# A nanobody against the helical face of an ABM domain

The target is an ABM domain-containing protein from Actinomycetes, and the sequence used here may be a single domain of it. Its helical face poses a mixed chemical problem. Glutamates and aspartates, which are costly to strip of water, sit beside alanines and glycines, which offer little more than methyl groups and backbone to grip. A binder has to accommodate both kinds of surface at once.

Target sequence: MSTSQQIRGTARITIHEGRLEEFRRLAARCVEIVRAEEPGTLEYAFYLDADGTHWLVHERYRDSAAGLEHMDNIGALMEELSQVCTMTGEVCGTPSPELRAALEAGGVTVYEPADSAW

Starting nanobody: QVQLVESGGGLVQPGGSLRLSCAASGITSNRYISGWYRQAPGKQRELVARSFFSSITEYADSVKGRFTISRDNDKSTVYLQMNSLKPEDTAVYYCNILLIDFADNTSTESWGQGTQVTVSS

Backbone model:
């Protein structure tokens, strides 16, 4: 029942040459904000490849309002991050009209749930 | 109770500029989505510009590069800077604020009364 409202996201990050330490600093600030202020963010996990050039961020939000809260909280940091990396993303779920509009305006592709089977 | 008052509309020549203001009263936080919509006679209301909090903005294709949405949180005011105006921009412009309460997943939408923009020679 509770998972039907969840919003799952993946960000794909390519670090600009020479900017890894600055990226790590900014990412740590994002993690601190999520930890301190976002009870509705259920997953916020960073993964990296062998040389630290490509990263993935897995995100899971309890609902669309939690996703919007995250966007509000980190907006200024996302501007700083845009100077040190290139980021693309996808979202899976059924976002509210407001979250969908924000995601599309930000260039994030939304994938709707389909019937699943084993 | 949030109340919105638009100002800054008027008559302007093609190529001119206007700045619309939307003063919000009764607003209790800066955690809102704000936008400008317009309605020309005989047409449906359409989105012109929208700002998701203070970071992501969205513009109608017909106004990209000419209009800029912004806000001043200290004054609880949302703006629309309109440059290089064209006759087809003639419409009543409405301010909209959607205030979001993340704790209980509710929102409150408010609309202004509208301000007329007329672009003609």
């Amino acid at each position: 029942m509770s998972t039907s409202q969840q919003i799952r996201g993946t960000a794909r990050i390519t670090i600009h040459e020479g900017r890894l330490e600055e990226f790590r600093r900014l990412a740590a600030r994002c993690v601190e904000i999520v930890r301190a202020e976002e009870p509705g963010t259920l997953e916020y996990a960073f993964y990296l490849d062998a040389d630290g050039t490509h990263w993935l961020v897995h995100e899971r939000y309890r609902d669309s309002a939690a996703g919007l809260e995250h966007m509000d909280n980190i907006g200024a940091l996302m501007e700083e991050l845009s100077q040190v990396c290139t980021m693309t993303g996808e979202v899976c779920g059924t976002p509210s009209p407001e979250l969908r509009a924000a995601l599309e305006a930000g260039g994030v592709t939304v994938y709707e749930p389909a019937d699943s089977a084993w | 109770q949030v109340q919105l008052v638009e100002s800054g509309g008027g008559l302007v020549q093609p190529g001119g500029s206007l700045r619309l203001s939307c003063a919000a009263s009764g607003i209790t936080s800066n955690r809102y989505i704000s936008g400008w919509y317009r309605q020309a006679p005989g047409k449906q209301r359409e989105l012109v510009a929208r700002s998701f909090f203070s970071s992501i903005t969205e513009y109608a294709d017909s106004v990209k590069g000419r209009f800029t949405i912004s806000r001043d949180n200290d004054k609880s005011t949302v703006y629309l800077q309109m440059n290089s105006l064209k006759p087809e921009d003639t419409a009543v412009y409405y301010c909209n604020i959607l205030l979001i309460d993340f704790a209980d997943n509710t929102s409150t939408e408010s609309w202004g009364q509208g301000t007329q923009v007329t672009v003609s020679s």

Residues are numbered sequentially along each chain, without an antibody numbering scheme. All structures and outcomes here are computed, with each effect inferred by comparing predicted complexes rather than measured.

In the starting model, the binder's Arg31 in CDR1 forms salt bridges with target Glu69 and Asp72. CDR2 spans the helices, with Phe53 on target Leu68 and Asp72, and Phe52 on target Ala101 and Ala102. From CDR3, Leu98 rests against target Glu98, and Phe102 covers target Ala65, Leu68 and Glu69. Each trial makes its replacements in the baseline, meaning the best design so far.

## CDR2 and the acidic patch

Trial 1 makes the replacement S55T in CDR2, which is predicted to boost binding. Serine only grazes target Met71 and Gly75, and threonine does the same. The visible gain is next door, where the binder's Ile56 now also packs against target Gly106. Threonine keeps the hydroxyl and adds a methyl branch, which may steady the loop and help seat its neighbour. Thr55 enters the baseline.

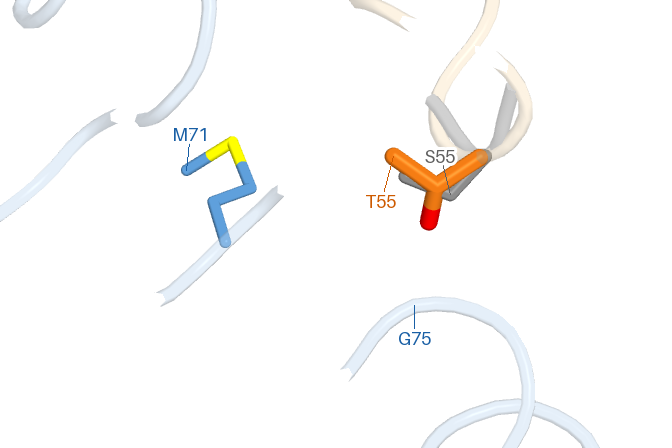
S55T beside target Met71 and Gly75, with the old side chain in gray, the new one in orange and target residues in blue. The close-ups each come from a single predicted structure, whose polar contacts are dashed; the description keeps to bonds found in a majority of the models.

Trial 2 combines R31D, E58D and L98A, and together they are predicted to diminish binding sharply. The nanobody adopts a different pose. Where Arg31 pairs with target Glu69 and Asp72 and hydrogen bonds to Asn73, Asp31 lies elsewhere, bridging to target Arg25 but close to the like charge of Glu21. Binder position 58 loses its hold on target Ala105, and Ala98 trades target Glu98 for a faint touch on Glu32. Reversing a charge that faces an acidic patch is a plausible cause, though the replacements cannot be separated here. None is kept.

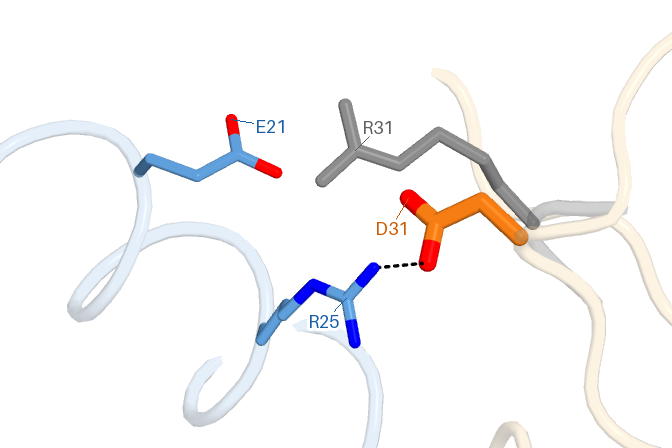
R31D with target Glu21 and Arg25, the two binders superimposed.

Trial 3 tests R31I alone, and it is predicted to diminish binding severely. No reliable pose emerges, so there are no new contacts to interpret. Isoleucine can supply neither the salt bridges to target Glu69 and Asp72 nor the side-chain hydrogen bond to Asn73, which suggests that these polar links help locate the whole nanobody. Arg31 stays.

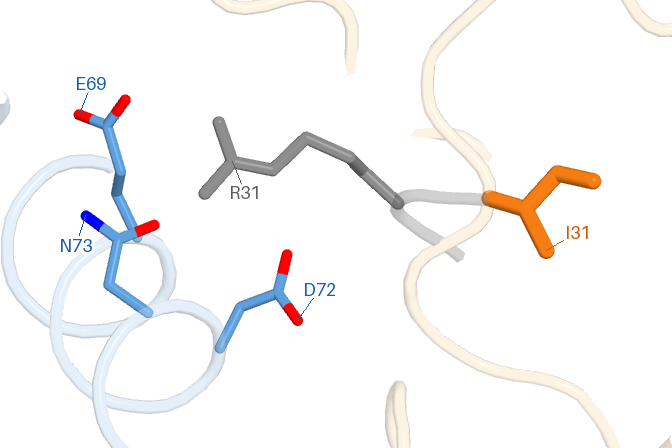
R31I overlaid on the baseline pose near target Glu69, Asp72 and Asn73.

In trial 4, R50V, E58T and N105Y are jointly predicted to diminish binding greatly. This variant also lacks a dependable pose. In the baseline, the binder's Arg50 brushes target Ala101, Glu58 packs on Ala105, and Asn105 packs on Ala65. Shortening the first two could remove support at the rim, while a tyrosine could crowd the third site, but no single replacement can be blamed. The baseline is unchanged.

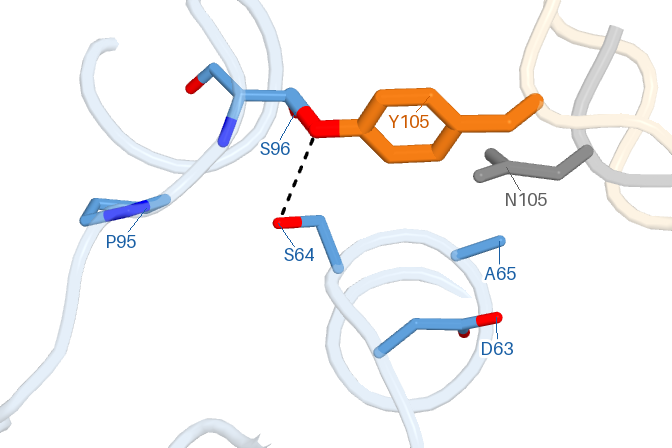
N105Y near target Asp63, Ser64, Ala65, Pro95 and Ser96.

## CDR3 and the alanine-rich helix

Trial 5 brings in I56L, L98T and D104T, a set predicted to boost binding. Leu56 gives up isoleucine's contact with target Met71 and reaches Ala102, while keeping Ala105 and Gly106. Thr98 packs on target Glu98 as leucine does, and binder position 104 has no steady contact in either form. Elsewhere in CDR3, Ile100 gains target Leu68, and Asn105 gains packing on target Asp63 and a hydrogen bond to the backbone of Ala65.

Leucine may fit the shallow alanine surface better, and losing an aspartate may ease repulsion from an acidic target. The credit belongs to the group, and all three replacements are carried forward.

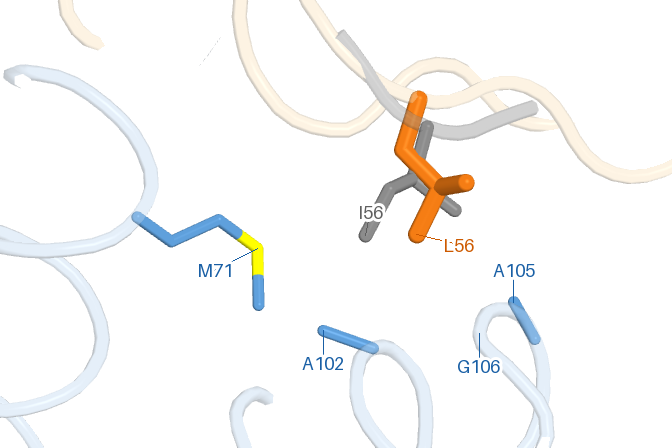
I56L among target Met71, Ala102, Ala105 and Gly106.

Trial 6 shrinks a CDR3 side chain with F102V and is predicted to boost binding. Valine gives up the ring's contact with target Leu68 but retains Ala65 and Glu69, and its backbone now hydrogen bonds to target Arg62. The binder's Arg31 adds a hydrogen bond to the backbone of target Glu69 and packs on Asp72, while binder Ser107 comes to rest on target Glu98. These scattered gains suggest that a compact nonpolar side chain lets the loops settle closer. Val102 joins the baseline.

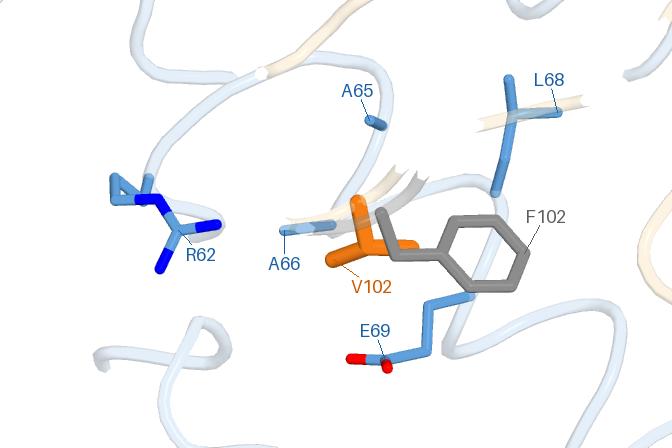
F102V with target Arg62, Ala65, Ala66, Leu68 and Glu69.

With T98Y, trial 7 is predicted to diminish binding substantially. Tyrosine still packs against target Glu98, but the binder's Ile100 and Ser107 both lose their contacts with that glutamate. The large ring probably takes up room that several smaller side chains otherwise share. Thr98 is retained.

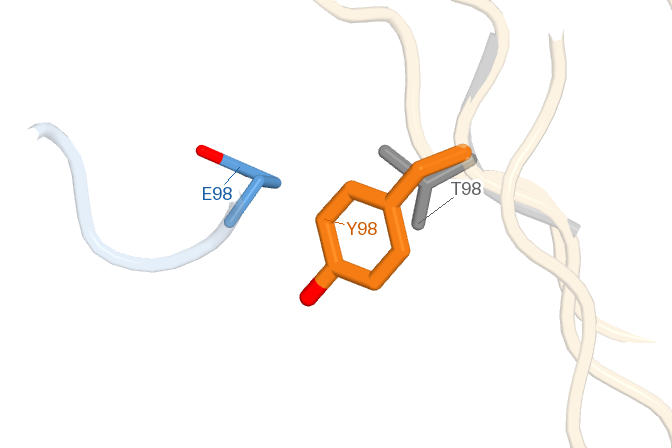
T98Y beside target Glu98.

Trial 8 restores starting residues through T55S, L56I and V102F, and the combination is predicted to diminish binding steeply. In the current baseline, Thr55 packs on target Gly75 and Glu79, whereas serine only skims Met71 and Gly75. Ile56 loses target Ala102. Phe102 recovers target Leu68 but forfeits the backbone hydrogen bond to Arg62, and the extra contacts that Arg31 and Ser107 gained in trial 6 disappear. The result agrees with trials 1 and 6, although it does not isolate the contribution of position 56. The reversions are discarded.

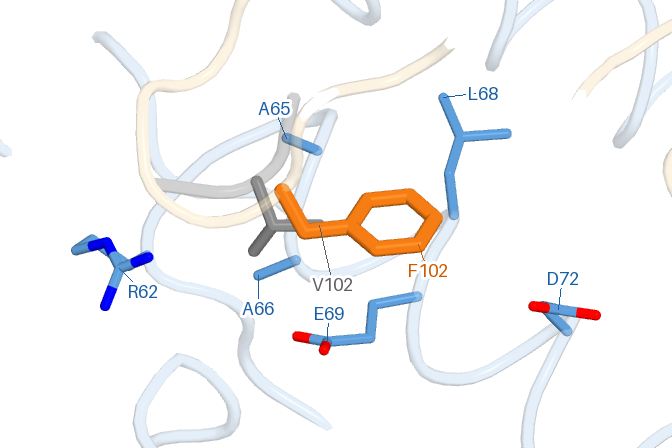
V102F with target Arg62, Ala65, Ala66, Leu68, Glu69 and Asp72.

## Side chains facing the helices

Trial 9 removes a side chain altogether with R31G, which is predicted to diminish binding heavily. Arginine's salt bridges, hydrogen bonds and packing across target Glu69, Asp72 and Asn73 give way to a marginal contact with Asp72. The binder's Ser107 also slips off target Glu98. Since both glycine and isoleucine fare poorly here, the likely requirement is a long, positively charged side chain that donates hydrogen bonds. The baseline keeps arginine.

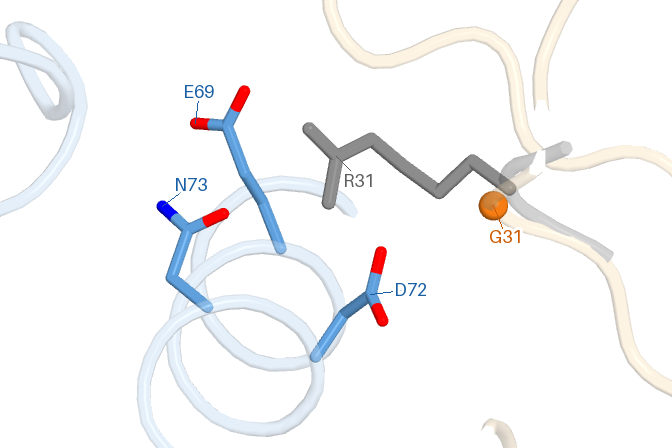
R31G facing target Glu69, Asp72 and Asn73.

The replacement in trial 10, L56Y, is predicted to diminish binding. Tyrosine keeps target Ala105 and Gly106 and adds a hydrogen bond to the backbone of Ala105, but it loses Ala102. An exposed hydrogen bond competes with water and may be worth less than leucine's nonpolar fit along the helix. Leu56 remains.

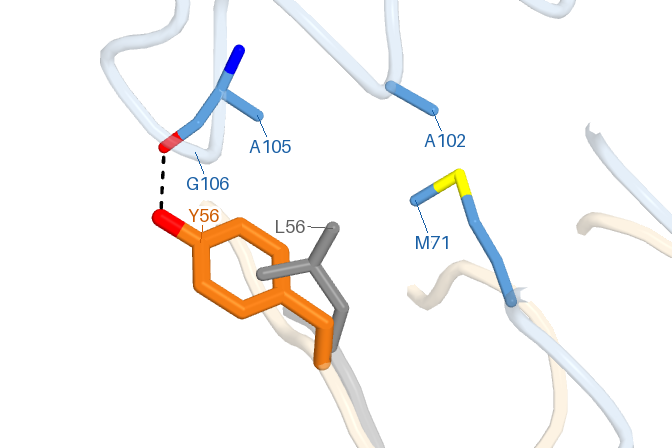
L56Y near target Met71, Ala102, Ala105 and Gly106.

Trial 11 applies R31K, F52V and F53R, and predicted binding is greatly diminished. The complex has no trustworthy pose. Lysine preserves the charge at binder position 31 but lacks arginine's broad hydrogen-bonding group. Valine offers less surface than Phe52 spreads over target Ala101, Ala102 and Ala105, and arginine puts a charge where Phe53 covers target Leu68 and Asp72. Any of these could matter, so the trial does not show whether lysine alone would serve. The set is dropped.

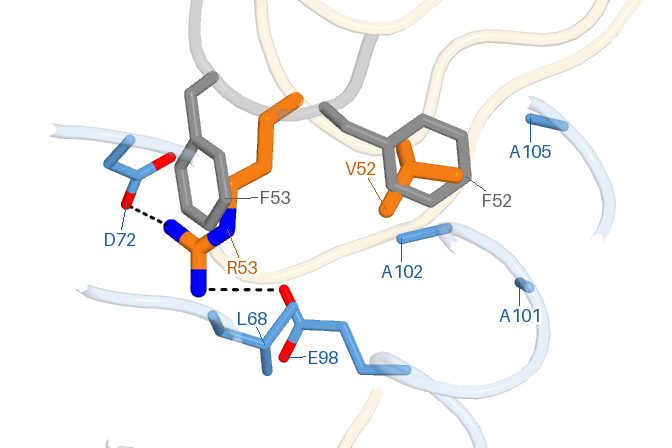
F52V and F53R with target Leu68, Asp72, Glu98, Ala101, Ala102 and Ala105.

Trial 12, T98V, is predicted to leave binding essentially unchanged. Valine has nearly the shape of threonine, with a methyl in place of the hydroxyl, and both pack on target Glu98. Taken with the tyrosine result, this suggests that size matters more here than the hydroxyl does. With no clear gain, the baseline keeps Thr98.

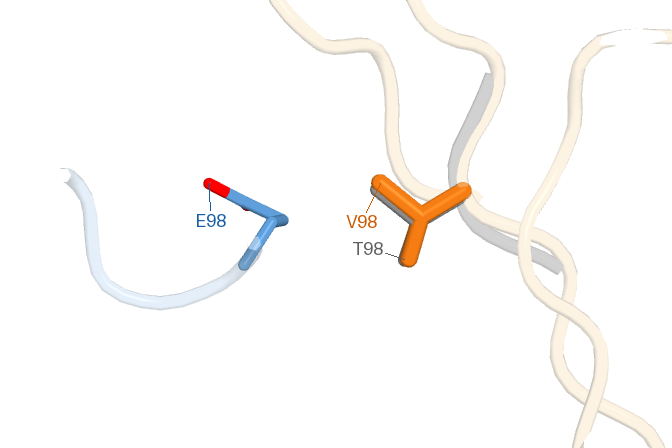
T98V against target Glu98.

For F53Q in trial 13, the prediction is strongly diminished binding. The nanobody shifts to another pose, in which glutamine packs on target Met71 and hydrogen bonds to Asp72. The phenylalanine's contact with target Leu68 is gone. A flexible amide apparently cannot substitute for a broad nonpolar ring on this helix, even when it finds a polar partner. Phe53 is kept.

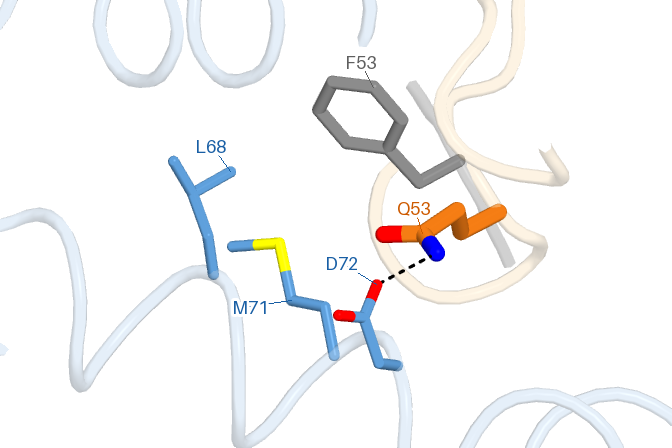
F53Q with target Leu68, Met71 and Asp72, the two binders superimposed.

## The borders of the site

Trial 14 introduces E58L, which is predicted to diminish binding. The binder's glutamate packs against target Ala105, while leucine hardly reaches it. A nonpolar residue might seem the natural partner for alanine, but glutamate's unbranched stem may lie against it while leaving the charge in water. Glu58 stays in place.

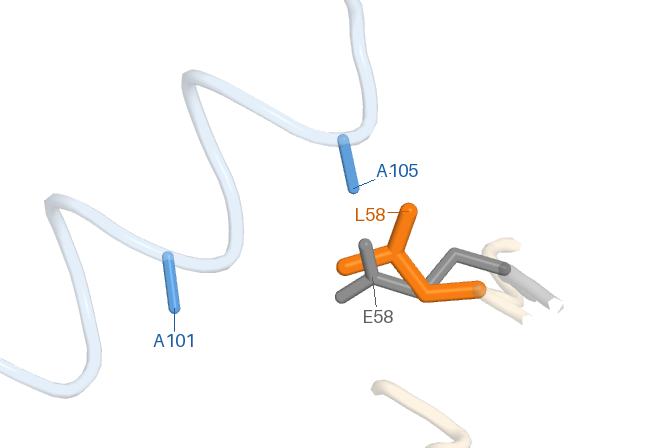
E58L near target Ala101 and Ala105.

R50T, in trial 15, is predicted to diminish binding. Arginine makes only a glancing contact with target Ala101, and threonine makes no steady contact. That small difference hardly explains the result. Arginine may contribute long-range attraction to the acidic target or support neighbouring binder residues. The replacement is not adopted.

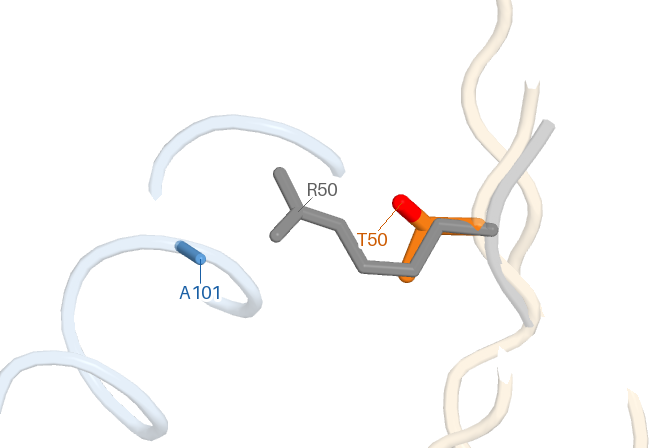
R50T near target Ala101.

Trial 16 makes V102N and is predicted to diminish binding by a wide margin. Asparagine still packs on target Ala65 and Glu69, and it adds hydrogen bonds to Glu69 and the backbone of Ala65. However, the backbone bond to target Arg62 is lost, binder Glu58 leaves target Ala105, and binder Ser107 leaves target Glu98. The new bonds may hold the loop in a less favorable position while incurring the cost of burying an amide. Val102 remains.

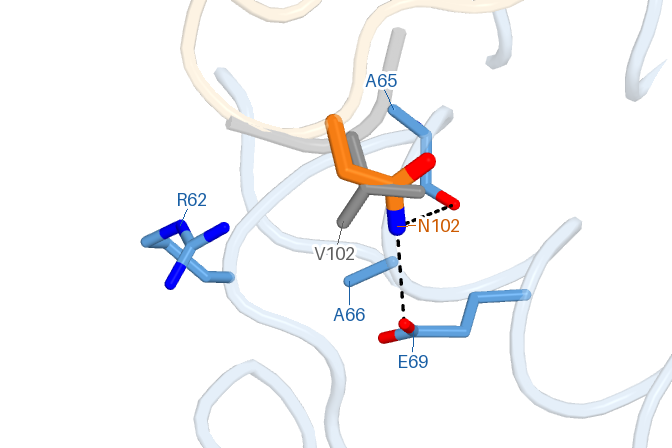
V102N with target Arg62, Ala65, Ala66 and Glu69.

## The resulting interface

The best design overall is the one from trial 6, carrying S55T, I56L, L98T, F102V and D104T. It is predicted to bind far better than the starting nanobody, and its interface is modelled with confidence.

Final sequence: QVQLVESGGGLVQPGGSLRLSCAASGITSNRYISGWYRQAPGKQRELVARSFFSTLTEYADSVKGRFTISRDNDKSTVYLQMNSLKPEDTAVYYCNITLIDVATNTSTESWGQGTQVTVSS

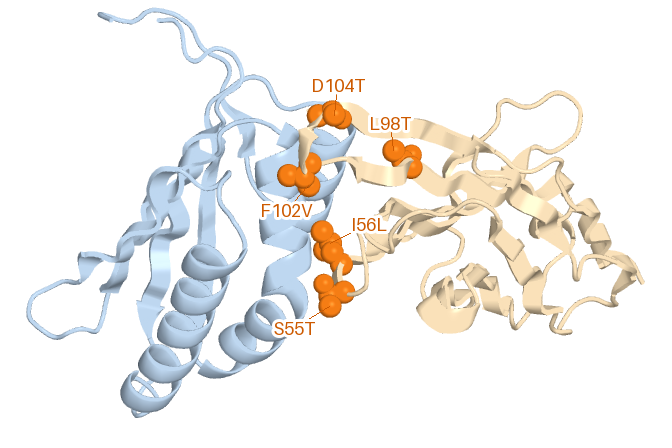
The whole final complex, with the target in pale blue, the binder in pale orange and side chains that differ from the start as orange spheres.

## What this target wants

The predictions favor a charged anchor surrounded by closely fitted packing. Binder Arg31 supplies the anchor against target Glu69, Asp72 and Asn73, and Phe53 provides a nonpolar ring over target Leu68. Along the alanine-rich helix, Phe52 and Leu56 cover target Ala101, Ala102, Ala105 and Gly106, though Phe52 is never varied alone. At the rim, the models prefer threonine at binder position 55, arginine at 50 and glutamate at 58.

In CDR3, the predictions favor compact side chains. Threonine or valine at position 98 leaves room for Ile100 and Ser107 around target Glu98, and valine at 102 sits on target Ala65 and Glu69 while its backbone reaches Arg62. The changes to avoid are removing the positive charge at 31, placing aromatic rings at 56, 98 or 102, and exchanging the nonpolar side chains at 53 or 102 for amides. On this surface, a new hydrogen bond is not predicted to pay for disturbed packing.